# Mutating a nanobody against a DUF6950 protein

The target is a DUF6950 domain-containing protein from Bosea spartocytisi.

Target sequence, possibly a single domain: MTLADYLRDGAARPFAWDACDCCSWACAWVMLRRGVDPSQPWRGRYRTARGAIRQIRRAGGDFLDVVSKAMAAAGLVETSEPQSGDVGLVQTPAGLALAIRTPLGWAAKAERGIAAAPFRCLRAWSV

Starting nanobody, numbered sequentially along the chain: EVQLVESGGGLVQAGGSLRLSCVASGIISRNHLLAWYRQPPGNERDWVATIFRSITNYADSVKGRFTVSRDNAKNTLYLQMNSLEPEDTATYYCWDRRYNIWGQGTLVTVSS

A model of the two together, with the target as the first chain:
Amino acid sequence: MTLADYLRDGAARPFAWDACDCCSWACAWVMLRRGVDPSQPWRGRYRTARGAIRQIRRAGGDFLDVVSKAMAAAGLVETSEPQSGDVGLVQTPAGLALAIRTPLGWAAKAERGIAAAPFRCLRAWSV
Amino acid sequence: EVQLVESGGGLVQAGGSLRLSCVASGIISRNHLLAWYRQPPGNERDWVATIFRSITNYADSVKGRFTVSRDNAKNTLYLQMNSLEPEDTATYYCWDRRYNIWGQGTLVTVSS
């Protein structure tokens, strides 16, 4: 399984809250690579957990802290020099999103596939 | 509500093979990320293998010996285990990421 294959699959599929969203997509990549899913604590609470995450993001609250705690609990180490395949919380025009590092920037799940650009990265983790 | 039930565990000699099954009581589609974990006696649950669509990955300790596969028509996840070693002795669990549910486990014992 390669990063290129995963990006191709993400580009071919539309956004869906219960199957592929901006946080779930990157966390599934971590699961595929490392055998740990950082989003597992809030999966199974779809209607409530998704709503809560969305509200925190809108309010400008501690979404970075929530994601950072989840990454730490999953055993992922923070990195200041992300490599291809690492995961980061990045600023997109649609708000904060978990994205996967590529040679040209960051790939985040978007409504009609993936959006790839040199988004500003707030924090990144080695995968 | 969906339940997962593992089967196929048992006692096997080192070098032998087993095939584990995980049957879901509900639909598991190709869009579900499914995984096998194992818990050796007295230890934490360790990741073994993942399957998502046609993408698979394995823990280093099982690469080349284990193969994960799925049959969506039967709502079943499989783990083919070859060249078994005593260190593979564990209770094996399947996990469906979408539902965030675990099976009850099936014990595999590998004797030398």
């Amino acid at each position: 399984m390669t990063l290129a294959d995963y990006l191709r699959d993400g580009a071919a599929r539309p956004f869906a809250w219960d199957a592929c969203d901006c946080c779930s997509w990157a966390c599934a990549w971590v699961m595929l690579r490392r055998g740990v899913d950082p989003s597992q604590p809030w999966r199974g609470r779809y209607r409530t957990a998704r709503g809560a995450i969305r509200q925190i993001r809108r309010a400008g609250g501690d979404f970075l802290d929530v994601v950072s705690k989840a990454m730490a609990a999953a055993g992922l180490v923070e990195t200041s020099e992300p490599q291809s395949g690492d995961v980061g919380l990045v600023q997109t025009p649609a708000g904060l999103a978990l994205a996967i590092r590529t040679p040209l920037g960051w790939a985040a799940k978007a409504e009609r596939g993936i959006a790839a650009a040199p988004f500003r990265c707030l924090r990144a983790w080695s995968v | 509500e969906v339940q997962l039930v593992e089967s196929g565990g048992g006692l096997v000699q080192a070098g032998g093979s087993l095939r584990l099954s995980c049957v879901a009581s509900g639909i598991i589609s190709r869009n579900h990320l499914l995984a096998w974990y194992r818990q050796p006696p007295g230890n934490e649950r360790d990741w073994v293998a993942t399957i998502f669509r046609s993408i698979t990955n394995y823990a280093d300790s099982v690469k080349g010996r284990f193969t994960v596969s799925r049959d969506n028509a039967k709502n079943t996840l499989y783990l083919q285990m070859n060249s078994l070693e005593p260190e593979d002795t564990a209770t094996y669990y399947c996990w469906d990421r979408r539902y965030n549910i675990w099976g009850q486990g099936t014990l595999v014992t590998v004797s030398s």

All structures and binding changes here are computational predictions, and none has been confirmed by measurement.

## Step 1: T50W and R53N

The pair T50W and R53N, compared with the starting design as reference, is predicted to reduce affinity for the target sharply. Both positions lie in the binder's CDR2. In the reference, Thr50 only grazes the target's helical Met31 and Leu32, while Arg53 forms a salt bridge with target Asp9 and lies against the like-charged Arg13.

The variant cannot be placed reliably on the target. Tryptophan may be too bulky and asparagine cannot form the salt bridge, but their effects cannot be separated. Neither is kept.

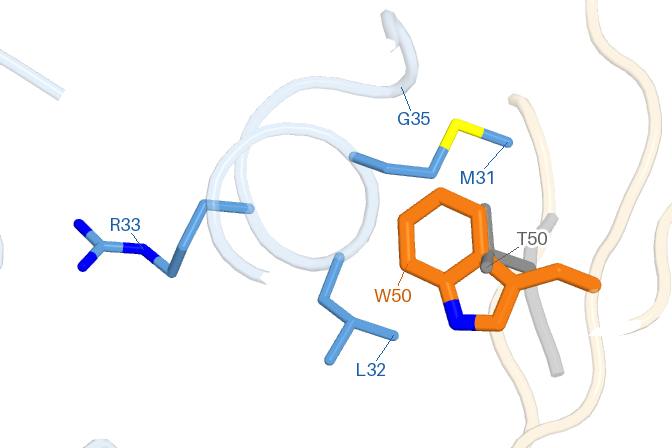
T50W is shown near target Met31, Leu32, Arg33 and Gly35, with the old side chain in gray, the new one in orange and target residues in blue. The close-ups each come from a single predicted structure, whose polar contacts are dashed; the description keeps to bonds found in a majority of the models.

## Step 2: T50I

In the T50I variant, predicted binding is weaker than in the reference. Isoleucine might seem a natural partner for the target's hydrophobic Met31 and Leu32, yet no dependable binding arrangement emerges. The site may lack room for a larger side chain, or may favor threonine's hydroxyl. Thr50 stays.

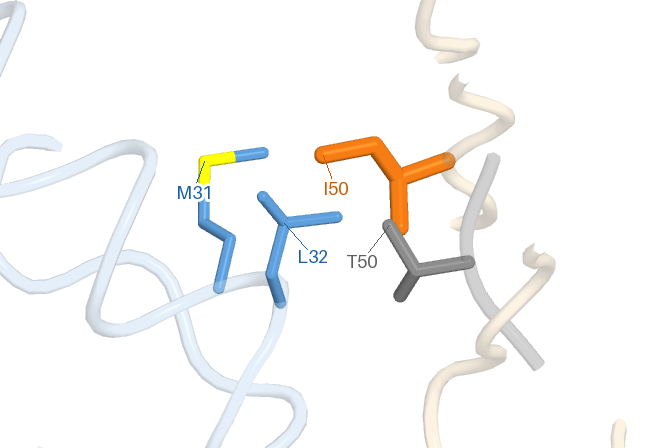
T50I is shown beside target Met31 and Leu32.

## Step 3: F52L and R97Q

The variant with F52L and R97Q is set against the reference, and its predicted binding is far inferior. The binder's Phe52, in CDR2, rests against target Tyr6 and Leu32. Its Arg97, in CDR3, forms a salt bridge with target Asp37, hydrogen-bonds to Ser24, Ser39 and Arg43, and touches Ala28.

Leucine gives up the aromatic ring, and glutamine gives up charge and reach. Either could matter, and the modelled complex is too uncertain to say more. Both are dropped.

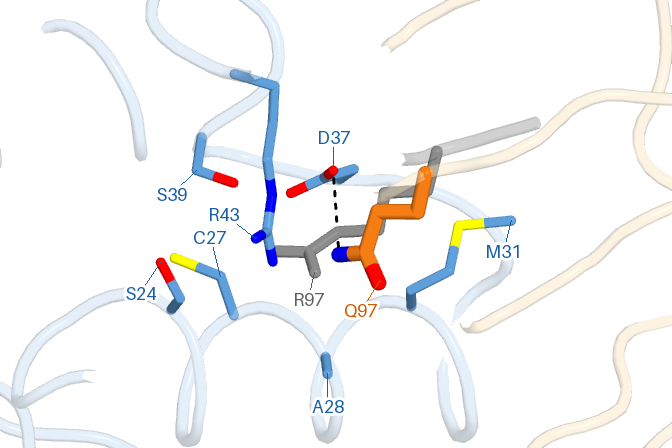
R97Q is shown among target Ser24, Ala28, Asp37, Ser39 and Arg43.

## Step 4: I55L

I55L, compared with the reference, is predicted to enhance affinity for the target. In CDR2, Ile55 contacts only the target's Met1. Leu55 keeps that contact and also reaches the helical residues Asp5, Tyr6, Asp9 and Leu32. Elsewhere, the binder's Arg98 settles against target Asp18, and its Leu33 loses contact with target Leu32.

The two side chains are isomers, but leucine branches farther from the backbone, which probably lets it fit this surface more fully. The I55L variant becomes the reference.

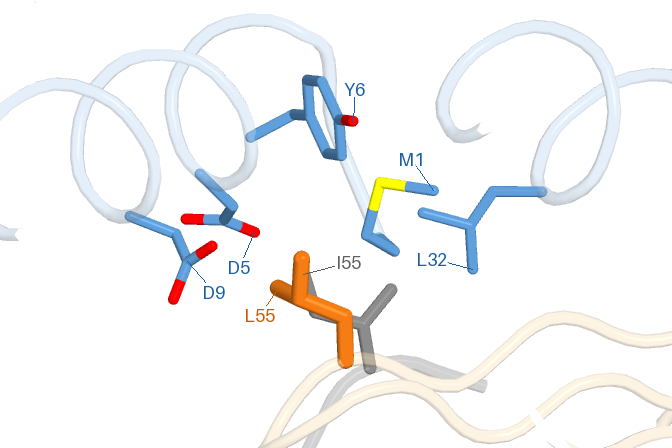
I55L is shown with target Met1, Asp5, Tyr6, Asp9 and Leu32.

## Step 5: R97K

In the R97K variant, predicted binding is much weaker than in the reference. The binder's Arg97 links the target's helical Ser24 and Ala28 with the loop residues Asp37 and Ser39, and with lysine there the nanobody finds no reliable placement.

Both residues are positive, so charge alone appears insufficient. Arginine's flat guanidinium group can donate hydrogen bonds across a wider span than lysine's compact amine, which may be what this site needs. Arg97 stays.

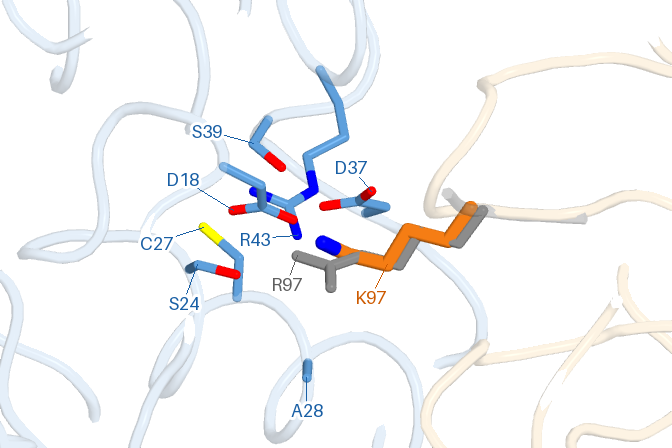
R97K is shown among target Ser24, Ala28, Asp37, Ser39 and Arg43.

## Step 6: A35E

Set against the reference, the A35E variant is predicted to bind far less well. The binder's Ala35, in CDR1, just brushes target Met31, and the glutamate variant yields no trustworthy complex. A longer, charged side chain would plausibly crowd the methionine or be buried without a partner. The mutation is discarded.

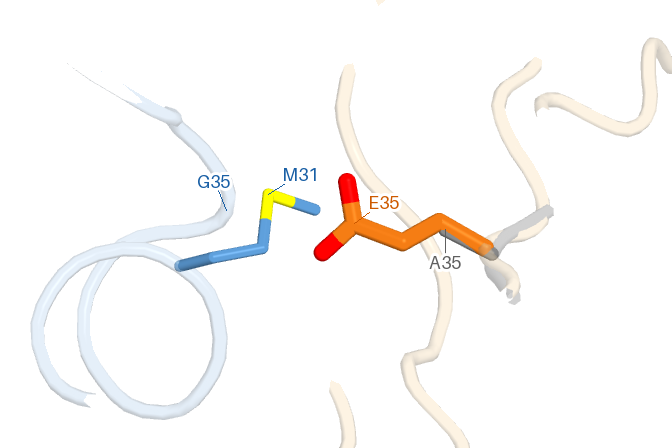
A35E, overlaid on the earlier design's pose, is shown near target Met31 and Gly35.

## Step 7: N57Y

N57Y is predicted to lower affinity relative to the reference. In CDR2, Asn57 hydrogen-bonds to the backbone of target Leu32. Tyr57 lacks that bond and instead touches target Met1, Tyr6, Asp9, Arg13 and Leu32, with the nanobody bound in a different pose.

The wider contact therefore belongs to a rearranged interface. The small amide may help hold the original alignment in a way the ring cannot. Asn57 stays.

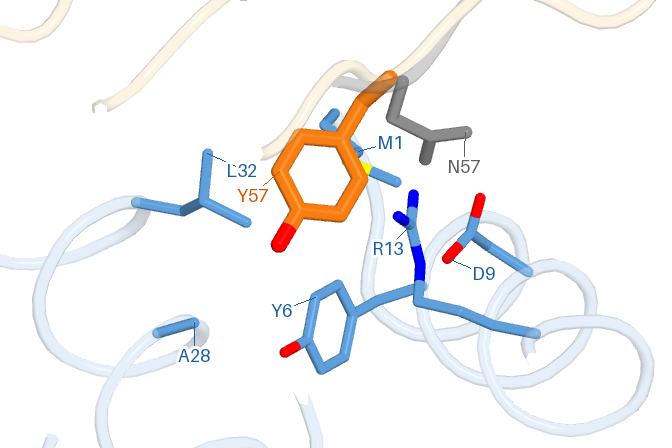
N57Y is shown with target Met1, Tyr6, Asp9, Arg13 and Leu32, with the old binder overlaid on the new pose.

## Step 8: N100K

With N100K, the modelled association with the target is weaker than in the reference. The binder's Asn100, in CDR3, hydrogen-bonds to both the backbone and side chain of target Gln40 and lies against Arg43. Lys100 keeps only the Arg43 contact, and the salt bridge between binder Arg98 and target Asp18 also disappears.

The lost bonds, along with a new positive charge beside an arginine, probably account for the decline. Asn100 is retained.

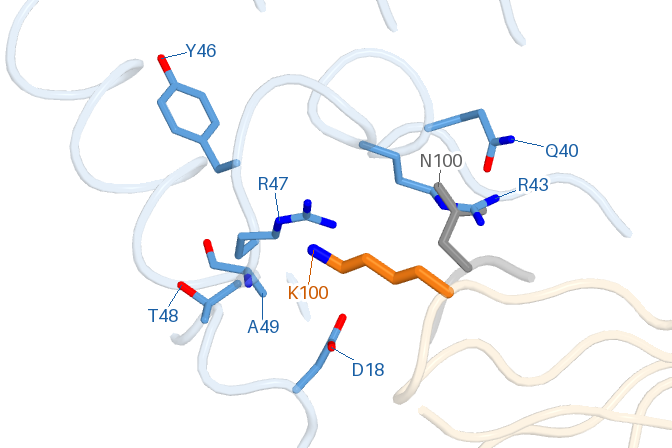
N100K is shown near target Asp18, Gln40 and Arg43.

## Step 9: N57F and R97Y

The variant with N57F and R97Y is set against the reference, and its computed binding is far inferior. Phenylalanine cannot make Asn57's side-chain hydrogen bond to the backbone of target Leu32, and tyrosine cannot make Arg97's salt bridge with target Asp37.

No clear binding mode is obtained. Both positions have already responded poorly to other single mutations, so either could be responsible. Neither mutation is kept.

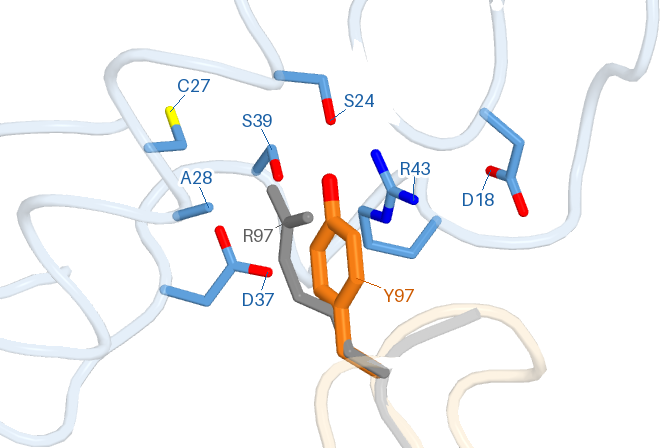
R97Y, overlaid on the earlier design's pose, is shown among target Ser24, Ala28, Asp37, Ser39 and Arg43.

## Step 10: L33G

L33G, compared with the reference, is predicted to reduce affinity greatly. The binder's Leu33, in CDR1, covers Ala28 and Met31 on the target helix, whereas Gly33 hardly reaches Met31. The binder's Tyr37 also loses its Met31 contact.

Binder Thr50 and Arg97 gain contact with target Met31, and Asn57 with target Leu32, but this does not compensate. Removing the leucine likely leaves a gap over a hydrophobic patch, and glycine may also loosen the backbone. Leu33 stays.

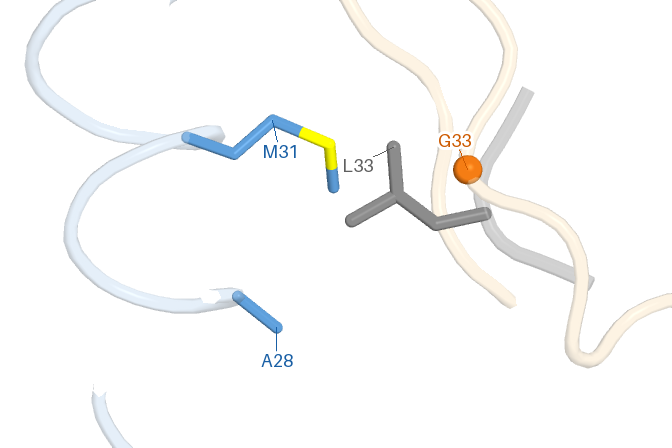
L33G is shown beside target Ala28 and Met31.

## Step 11: T50S and R97L

In the variant with T50S and R97L, predicted binding is much weaker than in the reference. The binder's Thr50 now rests against target Leu32, and serine removes its methyl group. Leucine at 97 offers no polar group for target Ser24, Asp37 or Ser39.

The variant's position on the target is unresolved. Losing Arg97 could be enough to explain the outcome, so little is learned about serine at 50. Both are dropped.

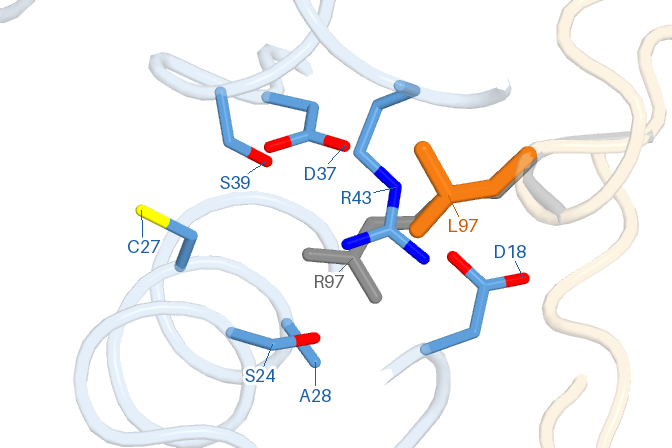
R97L, overlaid on the earlier design's pose, is shown among target Ser24, Ala28, Asp37, Ser39 and Arg43.

## Step 12: R53H

The R53H variant is set against the reference, and its predicted binding is superior. The binder's Arg53 forms a salt bridge with target Asp9, but in doing so brings a positive charge close to target Arg13. His53 lies against both residues and hydrogen-bonds to each. Nearby, binder Phe52 gains contact with target Ala28.

Histidine is mostly neutral and can both donate and accept hydrogen bonds, which suits an adjacent acid and base. The new bonds and the relief of repulsion appear to outweigh the lost salt bridge. This variant, carrying I55L and R53H, becomes the reference.

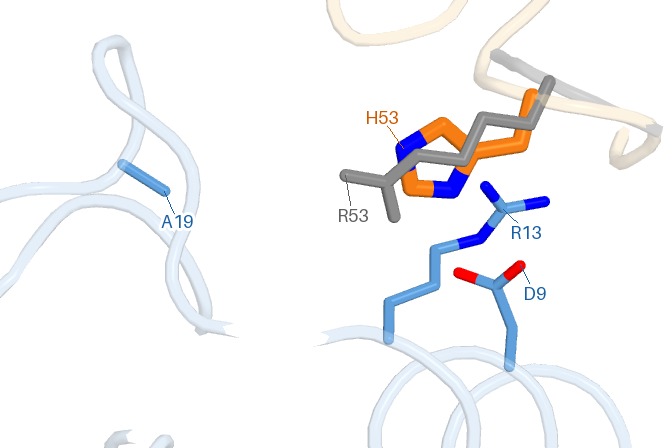
R53H is shown with target Asp9 and Arg13.

## Step 13: T56S and R98N

The pair T56S and R98N is predicted to enhance affinity over the reference. In CDR2, Thr56 skims target Met1, and Ser56 skims Met1 and Leu32. In CDR3, Arg98 lies against target Asp18, while Asn98 leaves it and only lightly touches Ala19, Arg43 and Gly44.

These faint contacts do not explain the gain. Removing a positive charge near target Arg43 might help, but neither mutation is tested alone. Both are carried into the new reference.

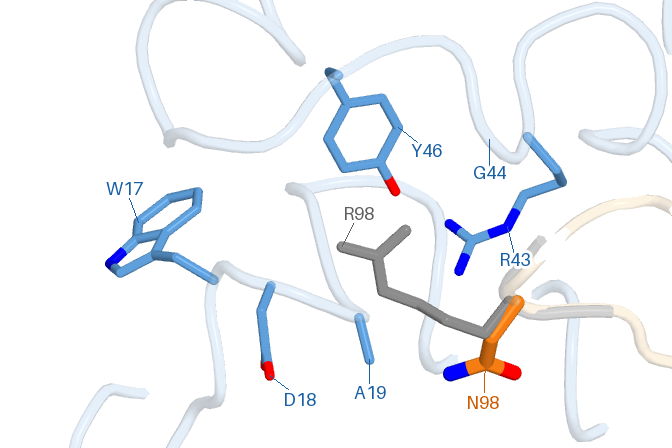
R98N is shown near target Asp18, Ala19, Arg43 and Gly44.

## Step 14: L33S and S56G

In the variant with L33S and S56G, computed binding is far weaker than in the reference. Where the binder's Leu33 covers target Ala28 and Met31, Ser33 only grazes Ala28. Gly56 keeps the same faint contacts as Ser56, with target Met1 and Leu32. Binder Arg97 gains contact with target Cys27 and Met31.

The resemblance to L33G suggests that lost hydrophobic cover is again costly, although a contribution from Gly56 cannot be excluded. Neither is kept.

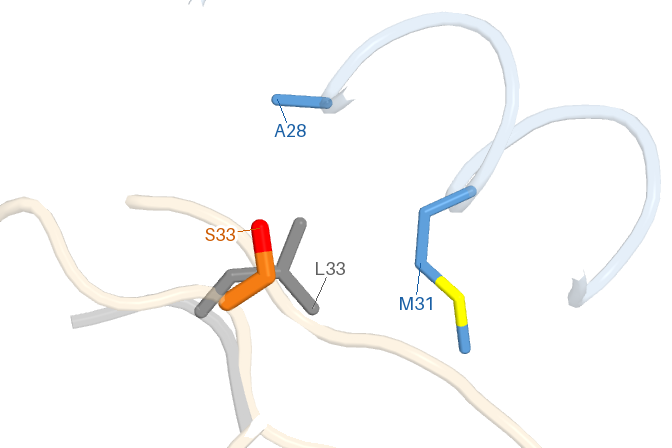
L33S is shown beside target Ala28 and Met31.

## Step 15: R97W

Set against the reference, the R97W variant is predicted to bind far less well. Like Arg97, Trp97 contacts target Ser24, Ala28, Asp37 and Arg43. It hydrogen-bonds to Asp37 and, through its own backbone, to Arg43, but the salt bridge and the bonds to Ser24 and Ser39 are gone.

Elsewhere, binder Tyr37 loses contact with target Met31, and binder Trp95 with target Gln40. Binder Thr50 gains a hydrogen bond to the Met31 backbone, and binder Arg30 is no longer close to the like-charged target Arg13, yet neither change makes up the loss. Filling the site seems no substitute for arginine's charged hydrogen-bond network. Arg97 stays.

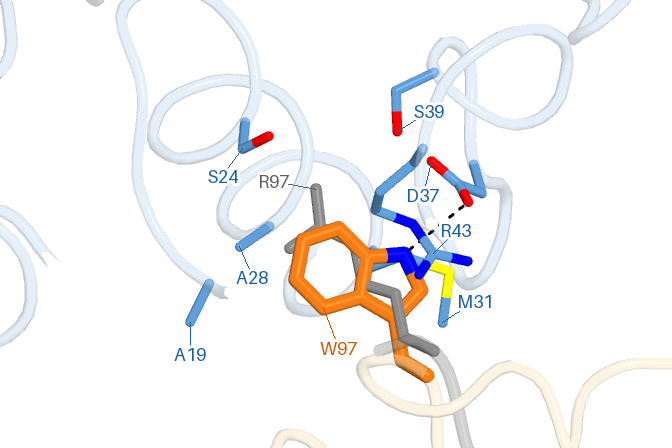
R97W is shown among target Ser24, Ala28, Asp37, Ser39 and Arg43.

## Step 16: T50F and Y99S

The pair T50F and Y99S, compared with the reference, is predicted to reduce affinity sharply. The binder's Thr50 sits against target Leu32, while Tyr99, in CDR3, has no consistent target contact. The variant gives no credible bound structure.

Crowding at position 50 would agree with the tryptophan and isoleucine results, though Tyr99 may also support the shape of CDR3. Both mutations are discarded.

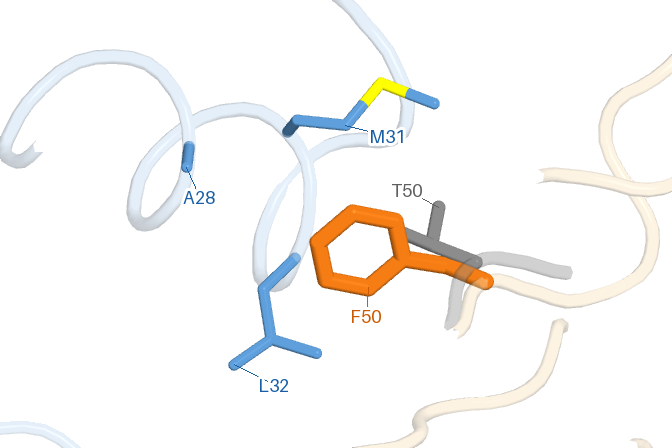
T50F is shown near target Ala28, Met31 and Leu32.

## The final design

The best design comes from step 13 and carries R53H, I55L, T56S and R98N. It is predicted to bind far better than the starting nanobody, with moderate confidence in the modelled interface.

Final sequence: EVQLVESGGGLVQAGGSLRLSCVASGIISRNHLLAWYRQPPGNERDWVATIFHSLSNYADSVKGRFTVSRDNAKNTLYLQMNSLEPEDTATYYCWDRNYNIWGQGTLVTVSS

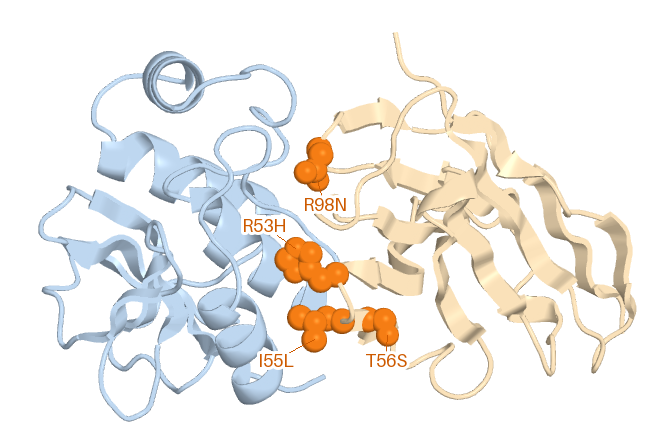
The final complex is shown with the target in pale blue, the binder in pale orange and the side chains that differ from the start as orange spheres.

## What this target wants from a binder

The predictions favor hydrophobic cover over the target's helical Ala28, Met31 and Leu32. The binder's Leu33 appears central to this, Phe52 adds aromatic contact, and leucine at 55 extends the cover across target Tyr6 better than isoleucine. Binder Tyr37, Trp47 and Trp95 also contact the stretch from target Met31 to Gln40, but their importance is untested.

Around this patch, the predictions favor well-matched polar groups. Position 97 calls for arginine to engage target Ser24, Asp37 and Ser39, and neither lysine nor tryptophan replaces it. Histidine at 53 suits the target's Asp9 and Arg13. Asparagine at 57 bonds to the target's Leu32 backbone, and asparagine at 100 to its Gln40. Ser56 and Asn98 are favored as a pair, with no separate evidence for either.

The changes to avoid, by these predictions, are shrinking binder Leu33, enlarging Thr50, and placing glutamate at 35 or an aromatic ring at 57. Positive charge at 53 or 100, beside the target's arginines, also fares worse than the neutral hydrogen-bonding residues favored there.